Biochemist: How does a binder cover exposed aliphatic side chains while also satisfying the polar and charged groups around them? That is the problem at this largely helical site on a redoxin domain-containing protein from the Chryseobacterium group.

The target sequence is: MTFGILHSQELKTYSFQNLPEKLEKPTLIYMKTSWCSICKIQMHQIEKDPELKNQMNEKVYFVIFDTEKSKEKIEFFGKTYQYISNGNAGIHELALELERNKKPVYPTWILINSAGKVLFYQEGLIDNKSLKTMIRKAF

The starting nanobody is: QVQLQESGGGLVQAGGSLRLSCAASGSTSGIYLMGWYRQAPGKQRELVAVIDGGDTLYADSVKGRFTISRDNAKNTVYLQMDSLRPEDTAVYYCNAYKLGGYNVQYWGQGTQVTVSS

Modelled complex:
Amino acid sequence: MTFGILHSQELKTYSFQNLPEKLEKPTLIYMKTSWCSICKIQMHQIEKDPELKNQMNEKVYFVIFDTEKSKEKIEFFGKTYQYISNGNAGIHELALELERNKKPVYPTWILINSAGKVLFYQEGLIDNKSLKTMIRKAF
Amino acid sequence: QVQLQESGGGLVQAGGSLRLSCAASGSTSGIYLMGWYRQAPGKQRELVAVIDGGDTLYADSVKGRFTISRDNAKNTVYLQMDSLRPEDTAVYYCNAYKLGGYNVQYWGQGTQVTVSS
């Protein structure tokens, strides 16, 4: 009997490139950078919550998007986005398209339905209870 | 407004210990996380440790040597720093992350920790 050893379900993540052609669930985009300490804290909170991970795996395509290190061309809702560099620094065009503020804030959470409509947008850390609520309400 | 006051910094020899304290005052309802960051000269501020309701997260470089704890009755967070190394030399900043209509971070003024070899 191994009740004390729940096989923690790994949080399933997608890239923009491996999203299904037919989207049957909303896409939950998590914009981050490698230097973002709050982003590290956010992921730690999610990893400690098996119920939230199961909910995310079932209900959304979870995309972790490092806006400064993702250099590949991205096709998203009929449009093509490129990485833009100006010497030593760079950012992906898709991040500029998705963010609502001129100054980037990380993390930023965006939930988009299969028709491309933004259902939820929030800058900063979201506690696990609020994430569960947001996911439940997306339907 | 939240005010954060750090204490406990100083000079210590390698292998030694220090205990940092940070008391929060003002509008403290809604503080979700408290923690410690550090900044060495010429480097970016980096996370050291954070605590929410008893759950903790540590930077890999301090795991096993530093312990964060919180006294909720006093709105005070502590950082016990053991087995100190010269690379731990930095200004240590207390941080509080408050949730609400929008999220806000508060920072202390910092306390210097210097570890001599």

Structural biologist: Every structure and effect here is a prediction, with no binding measurements behind it. Numbering runs sequentially along each chain, not by an antibody scheme. Each round is compared with the reference, the best design so far.

Biochemist: What does Tyr32Gln do in the binder's CDR1?

Structural biologist: The variant is predicted to bind much more weakly. Tyr32 hydrogen-bonds to target Gln45 and lies against it, Leu125 and Asp127. Glutamine keeps hydrogen-bonding ability but probably cannot replace the broad ring. No reliable binding arrangement emerges.

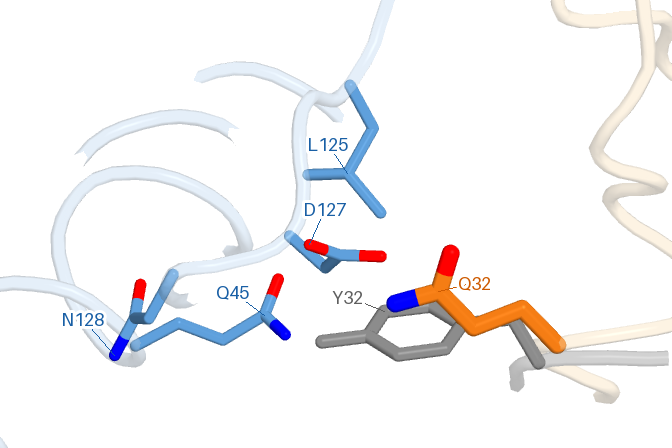
Tyr32Gln near target Gln45, Leu125, Asp127 and Asn128, with the old side chain gray, the new one orange and target residues blue. Each close-up shows one of several predicted models, with close polar atoms joined by dashes; the discussion ignores those that don't recur across predictions.

Biochemist: And Tyr32Asn/Asp55Asn, which also alters CDR2?

Structural biologist: Predicted binding is far weaker, with no dependable placement. Besides removing the ring, this neutralizes Asp55, which forms a salt bridge with target Lys48. Either loss could be responsible.

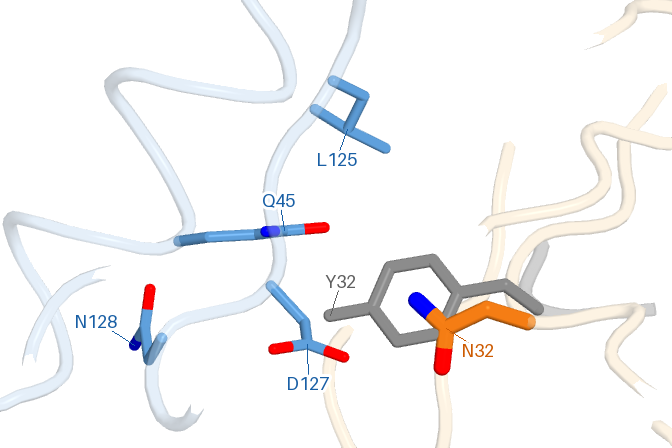
Tyr32Asn beside target Gln45, Leu125, Asp127 and Asn128.

Biochemist: What about Leu33Phe in CDR1?

Structural biologist: It is predicted to bind more tightly and becomes the reference. Leucine rests on target Ile41, whereas phenylalanine reaches Ile38 too. Covering both isoleucines plausibly buries more nonpolar surface, although binder Leu99 eases away from target Asp127.

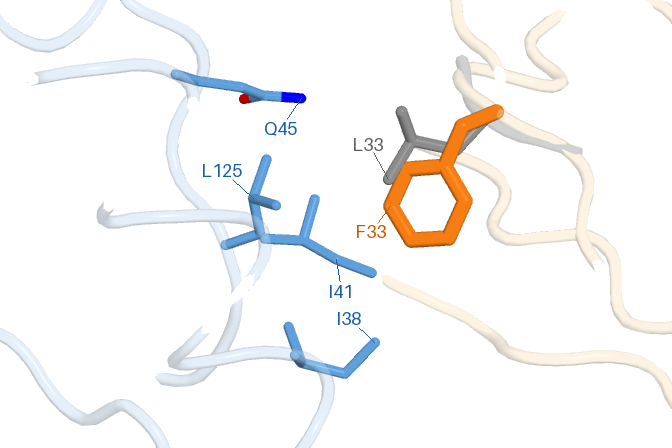
Leu33Phe with target Ile38, Ile41, Gln45 and Leu125.

Biochemist: How does Tyr32Lys/Val50Pro fare?

Structural biologist: Predicted binding is much weaker, and the complex is too uncertain to interpret. Lysine might pair with target Asp127, but offers no flat face for Leu125. Proline replaces a CDR2 valine that touches target Ile41 and could distort the backbone.

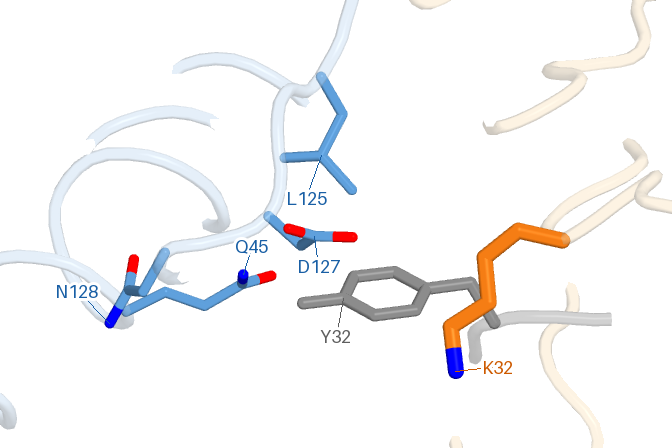
Tyr32Lys near target Gln45, Leu125, Asp127 and Asn128.

Biochemist: Next is Asp55Ser/Thr56Arg, both in CDR2.

Structural biologist: That pair is predicted to bind far more weakly, without a trustworthy pose. In the reference, Asp55 pairs with target Lys48, and both its position and the Thr56 backbone hydrogen-bond to target His44. Removing a negative charge and adding a positive one near a lysine may be unfavorable.

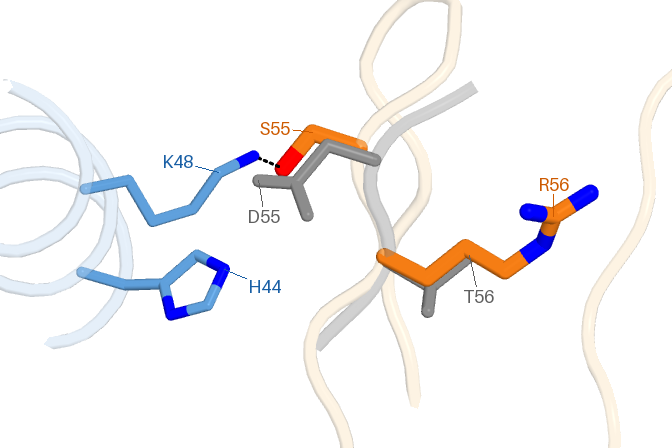
Asp55Ser/Thr56Arg with target His44 and Lys48.

Biochemist: And Tyr32Leu/Val50Met?

Structural biologist: Predicted binding is much weaker, and no clear arrangement appears. Leucine is hydrophobic but lacks tyrosine's reach and its hydrogen bond to target Gln45. Methionine may also crowd target Ile41, and the two effects cannot be separated.

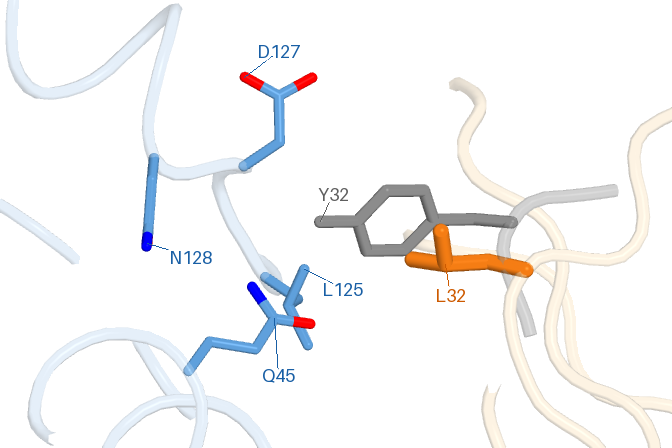
Tyr32Leu beside target Gln45, Leu125, Asp127 and Asn128.

Biochemist: What happens with Asp52Val/Leu57Met in CDR2?

Structural biologist: Predicted binding is stronger, so both mutations join the reference. Valine settles against target Gln45, which aspartate only grazed. Methionine keeps leucine's contacts with target Ile41 and His44 and adds Lys40. Framework Tyr37 gains a hydrogen bond to target Ser37, while Tyr32 loses its hold on Gln45. Better packing or shedding an unpaired charge could explain the gain.

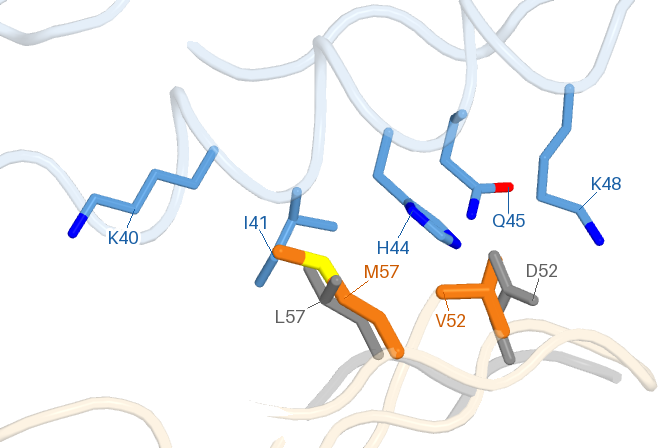
Asp52Val/Leu57Met among target Lys40, Ile41, His44, Gln45 and Lys48.

Biochemist: Moving to CDR3, what about Tyr97His?

Structural biologist: It is predicted to bind much more weakly, with no credible pose. Tyr97 lies against target Ile38 and Leu125 and hydrogen-bonds to the Leu125 backbone. Histidine, shorter and more polar, probably cannot do both jobs.

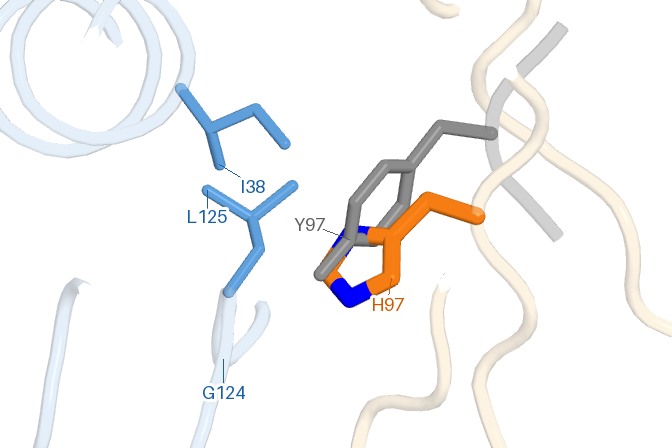
Tyr97His with target Ile38, Gly124 and Leu125.

Biochemist: Phe33Tyr/Val50Thr introduces hydroxyl groups. What follows?

Structural biologist: Predicted binding is far weaker. Both residues still touch target Ile41, but Tyr33 trades Ile38 for Leu125. The Tyr37 hydrogen bond to target Ser37 and the Val52 packing on Gln45 disappear, though Tyr32 regains Gln45. Burying hydroxyls against hydrocarbon may be costly, but neither mutation is isolated.

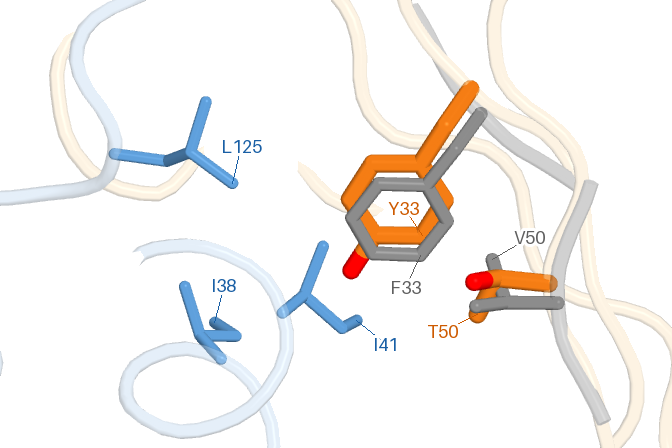
Phe33Tyr/Val50Thr near target Ile38, Ile41 and Leu125.

Biochemist: And Tyr32Val/Met57Val?

Structural biologist: This variant is predicted to bind much more weakly and cannot be placed reliably. Short valines probably cover less of target Leu125 and Asp127 at the first position, and of Lys40, Ile41 and His44 at the second.

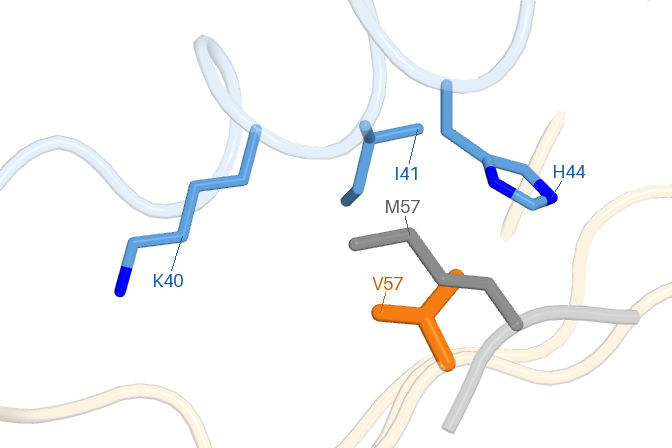
Met57Val beside target Lys40, Ile41 and His44.

Biochemist: What does Thr56Glu do in CDR2?

Structural biologist: Predicted binding is essentially unchanged, and the reference stays. Threonine's backbone hydrogen bond to target His44 gives way to a marginal contact. Neither that bond nor this side chain appears decisive.

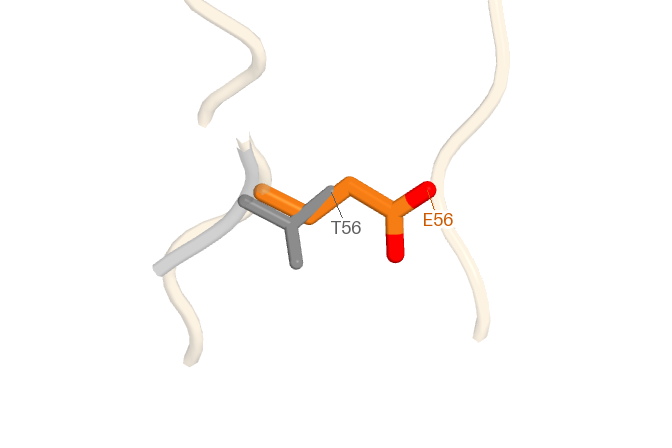
Thr56Glu, with no target residue close enough to draw.

Biochemist: How about Tyr97Gly/Leu99Asp in CDR3?

Structural biologist: Predicted binding is much weaker, leaving no convincing complex. Glycine removes the side chain that covers target Ile38 and Leu125. Leu99 only brushes Leu125 and Asp127, but an aspartate there could repel the latter.

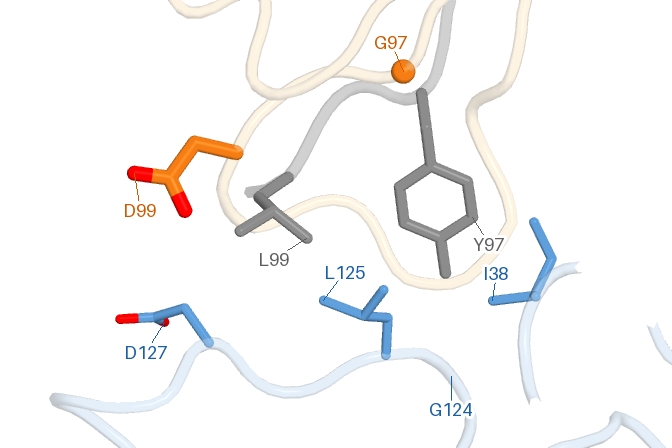
Tyr97Gly/Leu99Asp laid onto the earlier design's pose, with target Ile38, Gly124, Leu125 and Asp127.

Biochemist: And Val52Ile/Met57Leu?

Structural biologist: It is predicted to bind about equally well, so the reference holds. Isoleucine still meets target Gln45, and leucine covers Lys40, Ile41 and His44. Reaching Lys40 therefore does not seem to require methionine.

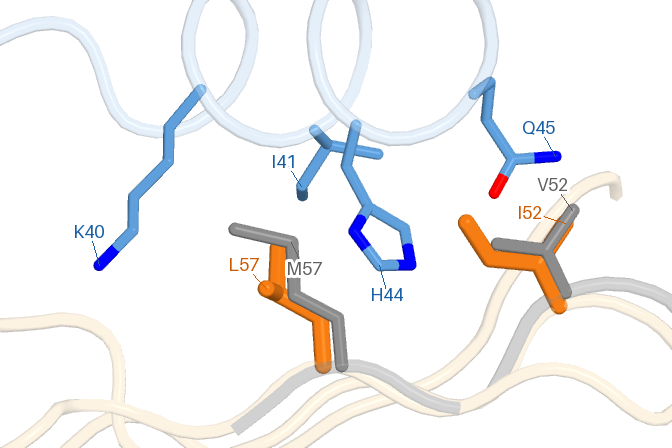
Val52Ile/Met57Leu with target Lys40, Ile41, His44 and Gln45.

Biochemist: What comes of Val52Leu/Asp55Tyr?

Structural biologist: Predicted binding is far weaker. Leu52 only skims target Gln45, and Tyr55 gives up the Lys48 salt bridge for faint contacts with His44 and Gln45. Tyr32 recovers its Gln45 hydrogen bond, apparently without compensating. The lost charge pair is a plausible cause, though leucine may contribute.

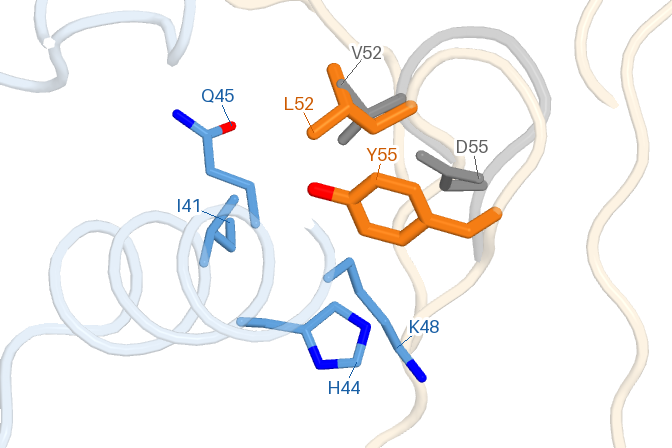
Val52Leu/Asp55Tyr near target Ile41, His44, Gln45 and Lys48.

Biochemist: What about Val52Asn/Gly101Pro, across CDR2 and CDR3?

Structural biologist: The pair is predicted to bind more tightly and becomes the reference. Asn52 makes less contact with target Gln45 than valine did, while Tyr32 again lies against Gln45 and hydrogen-bonds to it. Neither glycine nor proline at 101 steadily touches the target. Proline might stiffen the loop, but the contacts do not settle which mutation helps.

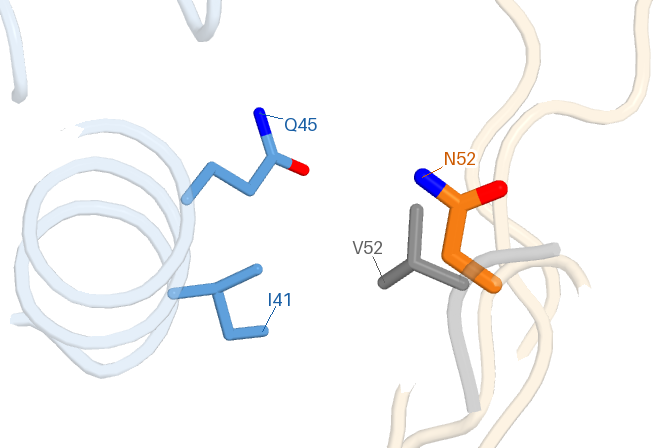
Val52Asn beside target Ile41 and Gln45.

Biochemist: And Leu99Lys/Gln105Thr in CDR3?

Structural biologist: Predicted binding is much weaker, with no reliable pose. Leu99 only grazes target Leu125 and Asp127, and Gln105 grazes Ile38, so their contacts hardly explain it. They may support the loop's shape.

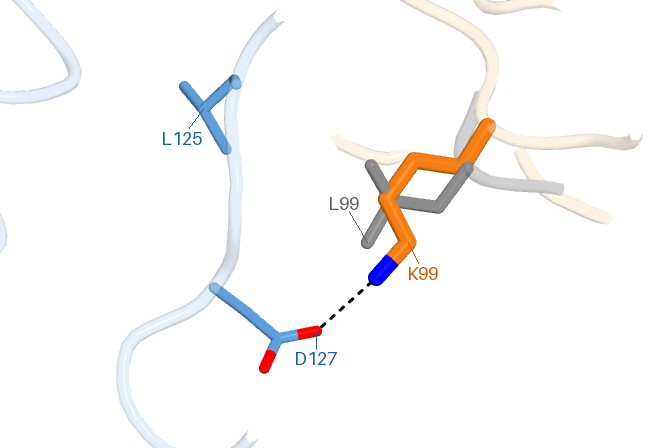
Leu99Lys near target Leu125 and Asp127.

Biochemist: What does Asp55Thr do?

Structural biologist: It is predicted to bind more weakly. The salt bridge to target Lys48 and the hydrogen bond to His44 give way to a light touch on His44. As a lone mutation, it supports a role for the carboxylate.

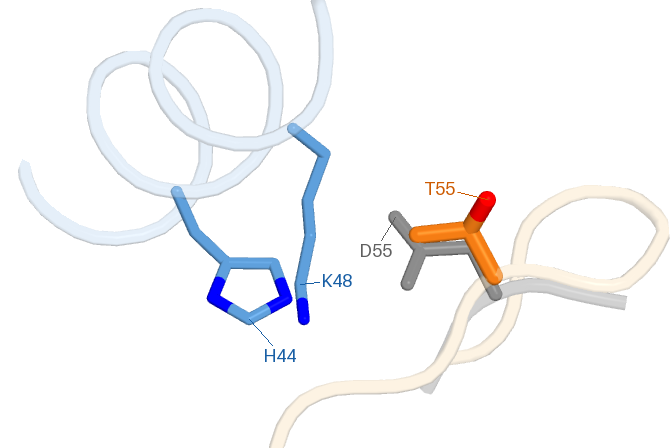
Asp55Thr with target His44 and Lys48.

Biochemist: Which design comes out best overall?

Structural biologist: The one carrying Leu33Phe, Asp52Asn, Leu57Met and Gly101Pro. It is predicted to bind much more tightly than the start, with a confidently modelled interface.

Its sequence is: QVQLQESGGGLVQAGGSLRLSCAASGSTSGIYFMGWYRQAPGKQRELVAVINGGDTMYADSVKGRFTISRDNAKNTVYLQMDSLRPEDTAVYYCNAYKLGPYNVQYWGQGTQVTVSS

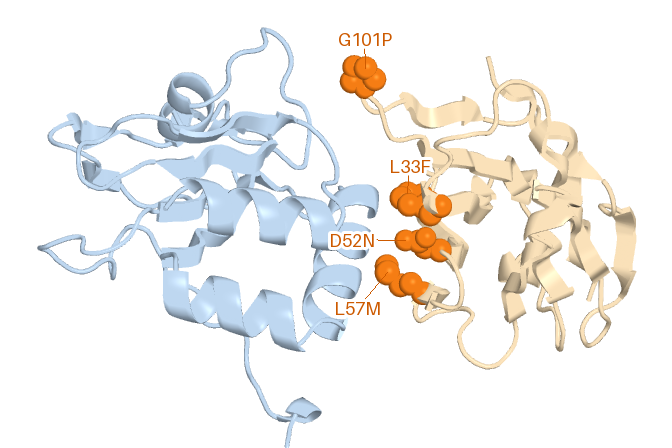
The final complex, with the target pale blue, the binder pale orange and side chains that differ from the start as orange spheres.

Biochemist: So what does this target want from a binder?

Structural biologist: The predictions favor nonpolar cover for target Ile38 and Ile41, built from binder Phe33, Val50, framework Leu47 and methionine or leucine at 57. They favor tyrosines at binder positions 32 and 97, whose rings meet target Leu125 while they hydrogen-bond to Gln45 and the Leu125 backbone, respectively. At the edges, binder Asp55 pairs with target Lys48 and His44, Tyr37 bonds to Ser37, and Asn103 to the Leu125 backbone.

Binder positions 52 and 56 allow some variety, and Pro101 is favored only as tested, alongside Asn52. The predictions argue against replacing Tyr32 or Tyr97, removing the charge at 55, or adding hydroxyls at 33 and 50 together.